Editing a minibinder against a legume UDP-glycosyltransferase domain

The starting design is a helical minibinder of 77 residues, set against a UDP-glycosyltransferase domain-containing protein from Phaseoleae. Nothing here is measured; every structure and every effect on binding is a prediction.

Target sequence: MEQRSLHVVALPFPAEGHIKPMFNLAKLLRHKGHKITFVNTQHAHNRLQQSTDLPSFDTGFRFTFVADGLPHDVPPNNFSVILSSTSRSKVAEEFLEMLRSFVENPSQWGPPSCVVVDGMMSTIAMDAAEELGVPVIVFRTYSATATWVTIHVSKVIQEGVMKMQDPG

Starting binder: MIDVDKFLEHVSYSPRKRRNAKKYAKILKLLAKAVETGSEDDFRDYFEALKTLTPRELEDFLELADMYFFLVEQENQ

Predicted complex (target, then binder):
Amino acid sequence: MEQRSLHVVALPFPAEGHIKPMFNLAKLLRHKGHKITFVNTQHAHNRLQQSTDLPSFDTGFRFTFVADGLPHDVPPNNFSVILSSTSRSKVAEEFLEMLRSFVENPSQWGPPSCVVVDGMMSTIAMDAAEELGVPVIVFRTYSATATWVTIHVSKVIQEGVMKMQDPG
Amino acid sequence: MIDVDKFLEHVSYSPRKRRNAKKYAKILKLLAKAVETGSEDDFRDYFEALKTLTPRELEDFLELADMYFFLVEQENQ
Repeated sequence: MEQRSLHVVALPFPAEGHIKPMFNLAKLLRHKGHKITFVNTQHAHNRLQQSTDLPSFDTGFRFTFVADGLPHDVPPNNFSVILSSTSRSKVAEEFLEMLRSFVENPSQWGPPSCVVVDGMMSTIAMDAAEELGVPVIVFRTYSATATWVTIHVSKVIQEGVMKMQDPG
Repeated sequence: MIDVDKFLEHVSYSPRKRRNAKKYAKILKLLAKAVETGSEDDFRDYFEALKTLTPRELEDFLELADMYFFLVEQENQ
């Protein structure tokens, strides 16, 4: 049946609307037999520990976190602070070190087979994974605004270009 | 409404993003204008600007654009 179990490292953007879809994807991958390391920022991790909906034990699925330099009392919806260069720089450093440790000192799951990252965190994962030779899959777990911009741009190009190319 | 130049200063942490900040700001302003007007000419200007980006620069830009519009959406709540 399955010939190969992958070790997937998942990195969501730390907003509820982005964490949940990434978590659902990670659960699907787990059901297909892969091993999952689900990486939140410290601030998001602390919020999940306060929640009653933490997943039950699964020897193939683990949660971990990277430091983000945010004070404990930053509200979860203060995205200006969460997206600040200071916090994102700290996350980038911590994720690189975490990924390096997985590559250099792999667990029973083996070294990371790939990183699956939210599009709003993509270059953090790409820079780290490129240094370490790990493939990256960017998963755009959409806010309505971000997805409609991408989709509308493509649709407008196709419709507009075809109309401009056929000037009657 | 979020000022594009202040946004980029606020979120850019990597040397690559800082080196290219003016280029990304110009393209993001073109996108913001095209979204506001809905004009085919404005979208064409945006797409022509996108063509100047390398694949890595394109990923930088798409990340920044997603963050920008995400913050704009949050401000409008």

The binder's fourth helix runs along the target, with Arg56, Glu59, Glu63 and Asp66 forming salt bridges and Met67, Phe70 and Leu71 covering a hydrophobic patch around target Phe79, Leu83 and Met120. Its first helix and the following loop lie along target Ser80 to Ala92. Edited residues are always the binder's, and each step starts from the baseline, the best design so far.

We begin with Glu9→Ala/Glu59→Asn. Glu9 grazes target Ser85, while Glu59 lies against target Met126 and pairs with Arg140. The edits leave predicted affinity about where it was, and the baseline stays. Asn59 hydrogen-bonds to target Ser122 and Arg140, perhaps making up for the salt bridge.

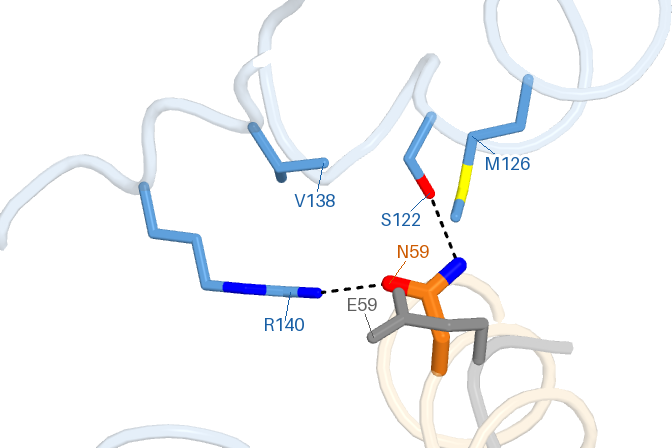
Glu59→Asn near target Ser122, Met126 and Arg140, with the old side chain gray, the new one orange and target residues blue. Each close-up shows one of several predicted models, with close polar atoms joined by dashes; the text counts only contacts that most of the models share.

Next is Phe47→Tyr/Met67→Ile. Phe47 has no lasting target contact; Met67 touches target Leu83, Arg88 and Met120. Engagement likely intensifies, and both edits enter the baseline. Tyr47 reaches target Val156, and Ile67 keeps the two hydrophobic partners while leaving Arg88, which now hydrogen-bonds to the backbone of binder Val11. Either edit could be responsible.

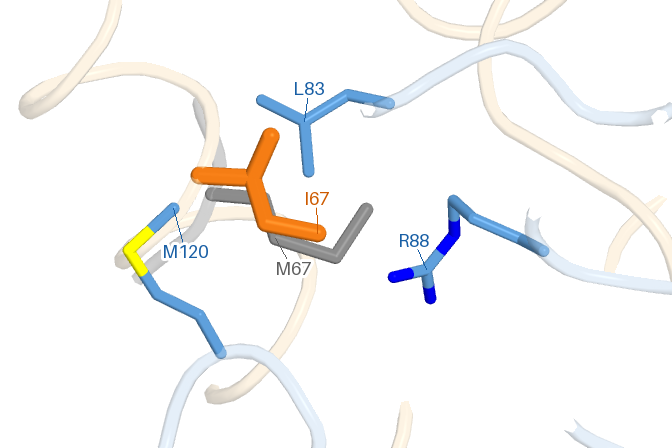
Met67→Ile beside target Leu83, Arg88 and Met120.

In Phe43→Gln/Asp66→Glu, Phe43 starts without a steady partner and Asp66 pairs with target Arg140. The variant ranks far above the baseline for predicted binding and replaces it. Gln43 meets target Trp148, and the longer Glu66 keeps the salt bridge while nestling against Gly119 and Arg140. Binder Leu31, Tyr46 and Tyr47 also gain contacts, suggesting a closer fit along the target helix bearing Val149 and Glu159.

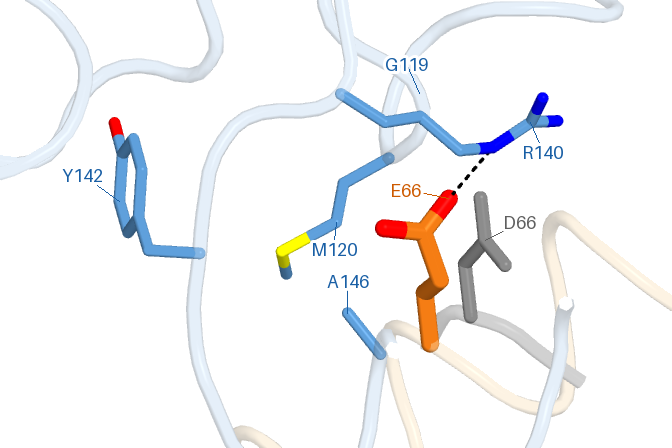
Asp66→Glu among target Gly119, Met120 and Arg140.

Tyr46→Val/Leu58→Pro alters a tyrosine that touches target His152 and hydrogen-bonds to the Val149 backbone, and a leucine resting on target Val153. The prediction makes this binder worse at holding the target. Val46 loses both contacts, and Pro58, now against target Ile157, may strain its own helix.

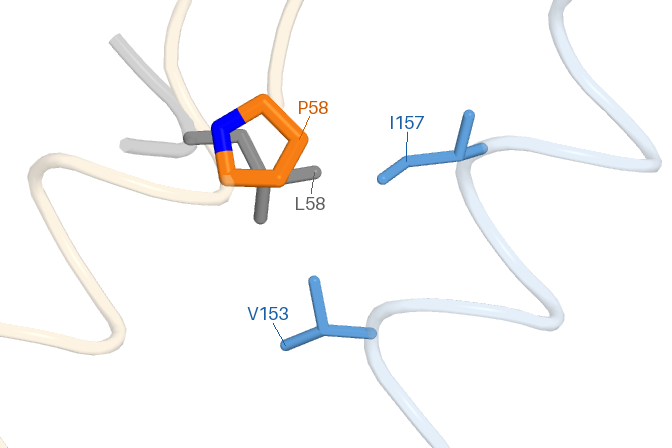
Leu58→Pro near target Val153 and Ile157.

Gln43→Phe/Ile67→Met restores two original residues, replacing those that contact target Trp148 and the Leu83/Met120 pair. Predicted affinity slips. Phe43 only brushes Trp148, and Met67 returns to Arg88, which loses its bond to binder Val11. At least one of the earlier edits at these positions evidently matters.

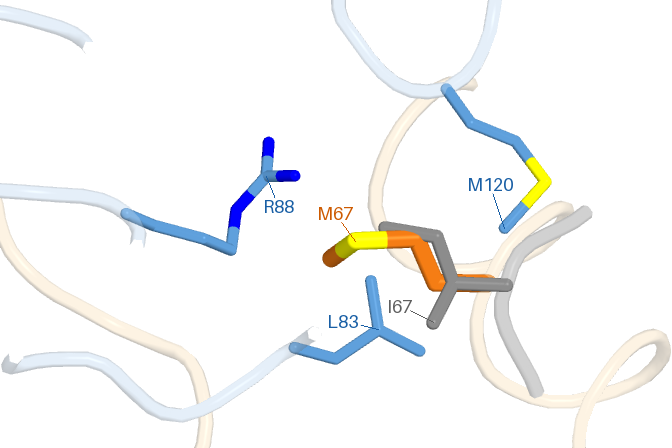
Ile67→Met beside target Leu83, Arg88 and Met120.

Ile67→Phe/Leu71→Val changes neighbours that share target Leu83, with Ile67 also on Met120 and Leu71 on Phe79. Together they sharply decrease predicted affinity. Phe67 adds contact with Arg88, but Val71 loses Phe79 and scarcely reaches Leu83. Moving bulk between the two positions probably spoils the fit.

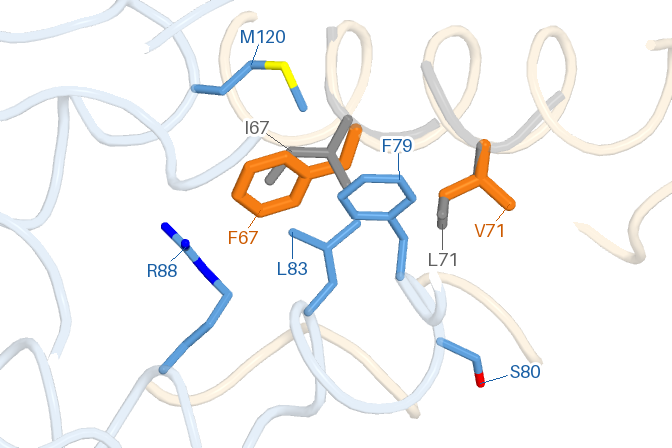
Ile67→Phe/Leu71→Val over target Phe79, Leu83 and Met120.

Then comes Tyr47→Phe/Glu63→Arg. Tyr47 lies along target His152, Lys155 and Val156 and hydrogen-bonds to Glu159. Glu63 pairs with target Arg88, touches Met120, and hydrogen-bonds to the Ser122 and Thr123 backbone and the Thr123 side chain. Engagement likely fades drastically, and the binder can no longer be placed reliably. I suspect Arg63, which would bring positive charge to a site suited to a carboxylate.

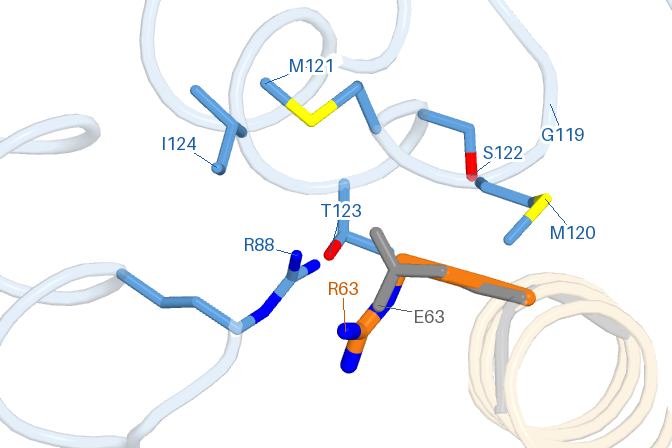
Glu63→Arg near target Arg88, Ser122 and Thr123.

Lys17→Asn/Tyr47→Asp replaces that same tyrosine, along with a lysine that hydrogen-bonds to target Thr123 close to the like-charged Arg88. Predicted binding ranks about level with the baseline, which stays. Neither new residue holds a contact. Relief of repulsion may offset the losses, or Tyr47's contacts may be worth less than they look.

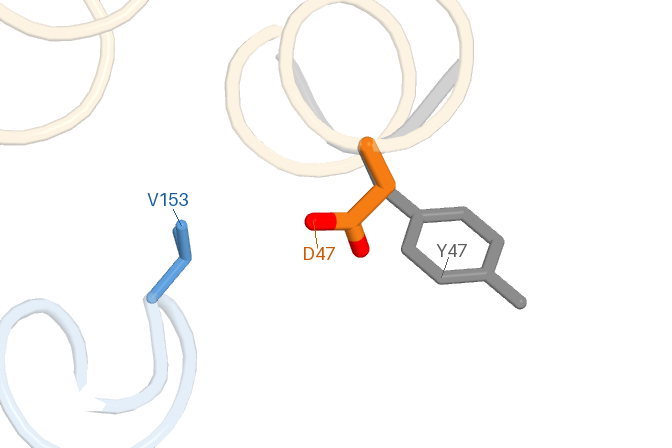
Tyr47→Asp with target Val153, the old binder overlaid on the new pose.

In Ala65→Glu/Leu71→Met, the alanine sits against target Val149 and the leucine against Phe79 and Leu83. The computed hold on the target is worse. Met71 trades Phe79 for Ser80, Glu65 finds no partner, and binder Leu31 and Tyr46 also lose Val149. A larger, charged residue plausibly fits that hydrophobic spot badly.

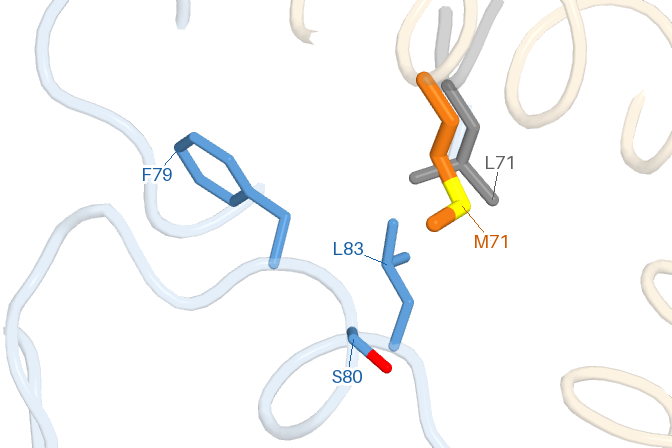
Leu71→Met near target Phe79, Ser80 and Leu83.

Val11→Thr/Glu63→Met edits Val11, which contacts target Leu83 and Arg88, and Glu63, with its bonds to Arg88, Ser122 and Thr123. Modelled affinity drops. Thr11 makes only glancing contacts. Met63 fits against target Met120, Met121 and Thr123 but forms none of the polar bonds, so filling the space seems insufficient.

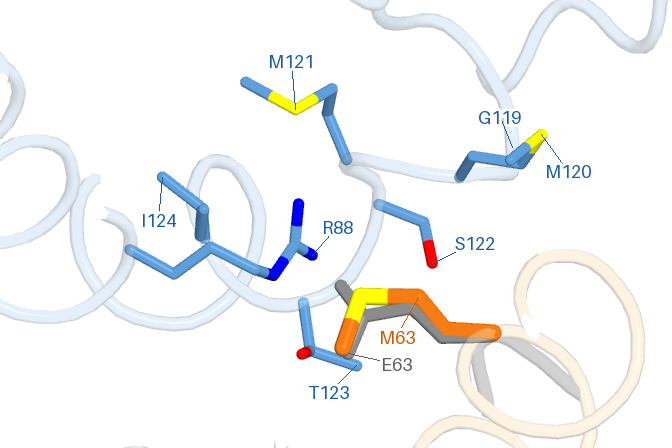
Glu63→Met among target Arg88, Met120, Met121 and Thr123.

Val35→Ala/Glu73→Leu takes a valine touching target Trp148 and a glutamate hydrogen-bonded to target Thr145. This decreases predicted affinity. Both replacements still touch those partners, but the hydrogen bond goes and binder Gln43 loses Trp148, suggesting a looser fit along this helix.

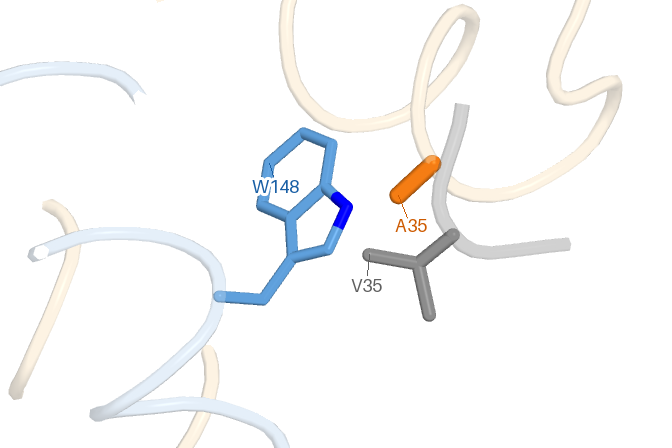
Val35→Ala beside target Trp148.

In His10→Gln/Ala34→Thr, His10 hydrogen-bonds to target Ser80 and leans on Ser84, while Ala34 skims target Trp148. Engagement likely weakens. Thr34 has no steady contact, and Gln10 keeps only the backbone bond to target Ser85, so the histidine ring may supply a fit that glutamine cannot.

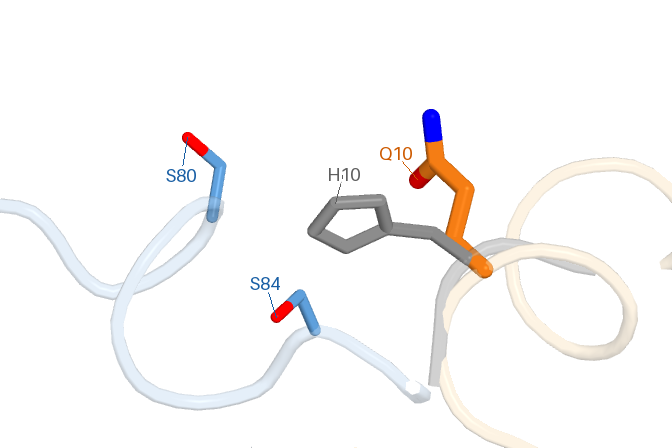
His10→Gln near target Ser80 and Ser84.

Glu66→Lys/Ile67→Thr changes the partner of target Arg140 and the residue covering Leu83 and Met120. The variant ranks below the baseline in predicted binding. Lys66 sets like charge beside Arg140, and Thr67 keeps its contacts with a smaller, more polar side chain. Both could cost something.

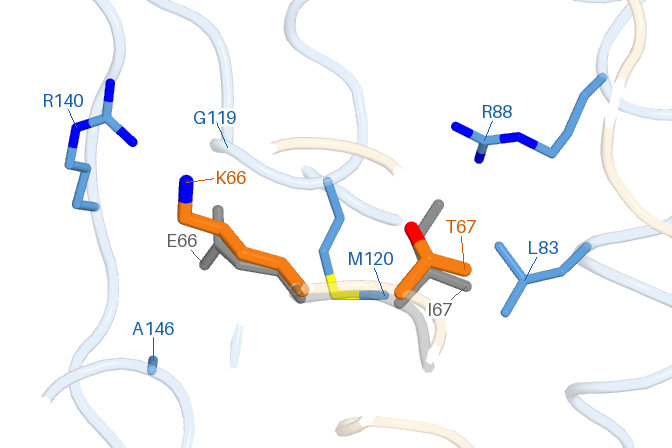
Glu66→Lys/Ile67→Thr near target Leu83, Met120 and Arg140.

Phe69→Leu/Phe70→His replaces one ring on target Thr145 and another among target Phe13, Phe79 and Met120. The binder is predicted to be much worse at holding the target. Leu69 keeps Thr145 and adds Val149, but His70 retains only Met120. Losing the aromatic cluster is the likelier cause.

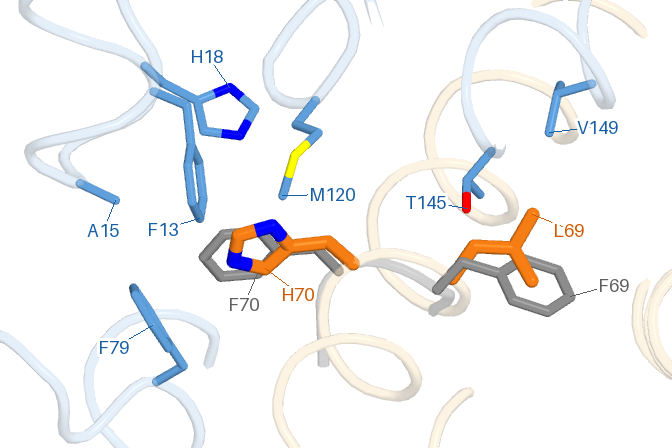
Phe69→Leu/Phe70→His with target Phe13, Phe79, Met120 and Thr145.

Gln43→Phe/Tyr47→Phe reverts the residue on target Trp148 and the one spanning His152 to Glu159. Predicted affinity falls steeply. Phe43 loses Trp148, and Phe47 keeps only Val156. Since Asp47 was tolerated alongside Asn17, phenylalanine at either position may be unsettling the fit, beyond simply removing a hydrogen bond.

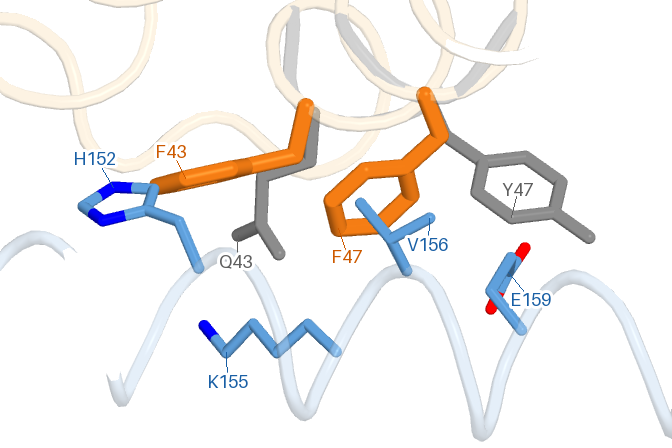
Gln43→Phe/Tyr47→Phe with target His152, Lys155, Val156 and Glu159, the old binder overlaid on the new pose.

Glu66→Asp/Leu71→Phe alters the glutamate against target Gly119 and Arg140 and the leucine on Phe79 and Leu83. The pair greatly decreases predicted affinity. Asp66 keeps only the salt bridge, Phe71 adds Ser80, and binder Tyr46 and Tyr47 lose hydrogen bonds. Shorter reach or extra bulk may disturb the seating.

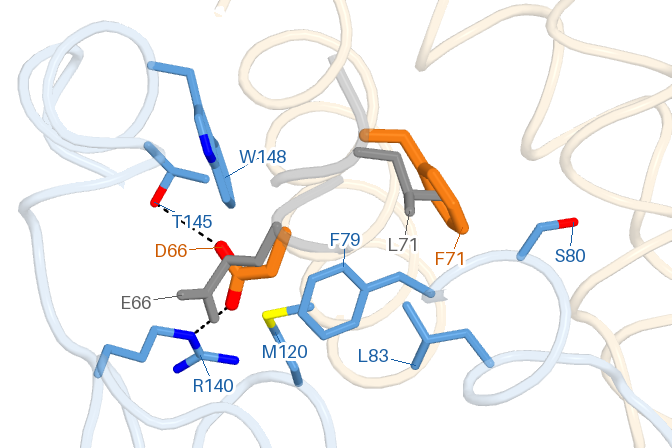
Glu66→Asp/Leu71→Phe near target Phe79, Ser80, Leu83 and Arg140.

Gly38→Lys/Glu63→Lys combines a loop glycine at the edge of target Trp148 with the glutamate paired to Arg88. Engagement likely collapses, and no reliable placement emerges. The resemblance to Arg63 points to positive charge at this site, though losing the glycine may contribute.

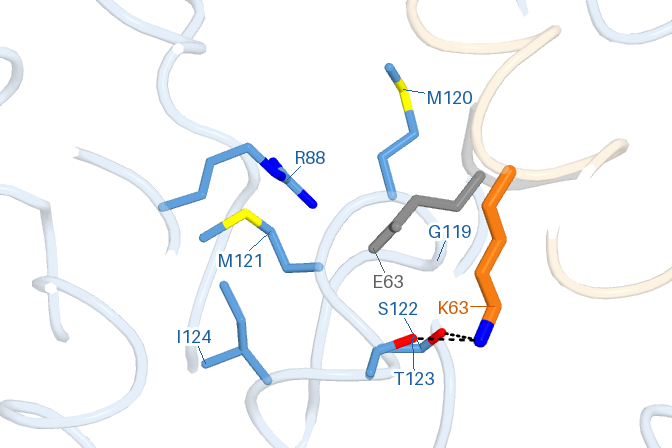
Glu63→Lys near target Arg88, Ser122 and Thr123.

Leu58→Glu/Phe70→Trp edits the leucine on target Val153 and the ring among Phe13, Phe79 and Met120. Predicted binding ranks lower than the baseline's. Trp70 adds target Ala15 and His18, but Glu58 loses Val153 and the whole binder shifts. The larger ring may gain its contacts at the expense of others.

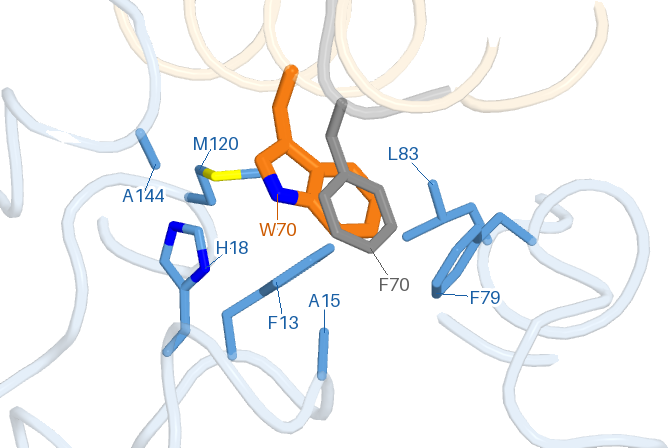
Phe70→Trp among target Phe13, Ala15, His18, Phe79 and Met120.

The best design is therefore the one from the third step, carrying Phe43→Gln/Phe47→Tyr/Asp66→Glu/Met67→Ile. It is predicted to bind far better than the start, with a confidently modelled interface.

Final binder: MIDVDKFLEHVSYSPRKRRNAKKYAKILKLLAKAVETGSEDDQRDYYEALKTLTPRELEDFLELAEIYFFLVEQENQ

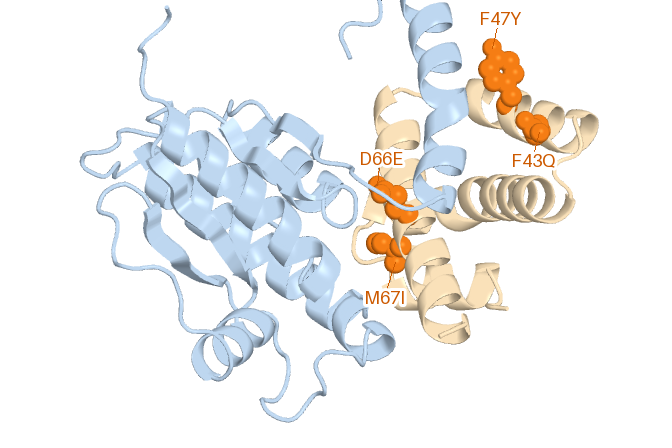
The final complex, with the target pale blue, the binder pale orange and side chains that differ from the start as orange spheres.

Because the edits came in pairs, what this target wants from any single position remains an inference. The predictions favor a carboxylate at binder position 63, facing target Arg88 and the Ser122/Thr123 backbone, and a glutamate at 66 reaching Arg140. They favor Ile67, Phe70 and Leu71 as a closely sized hydrophobic set over target Phe13, Phe79, Leu83 and Met120, with His10 against Ser80. Along the target helix from Thr145 to Val153, they favor polar Gln43 and Glu73, hydrogen-bonding Tyr46, a small Ala65 and nonpolar Val35 and Leu58. Binder positions 9, 17 and 59 look more forgiving, and 47 tolerates aspartate in the one pairing tried. They argue against positive charge at 63 or 66, phenylalanine at 43 and 47, and resizing the hydrophobic set, even when that adds contacts.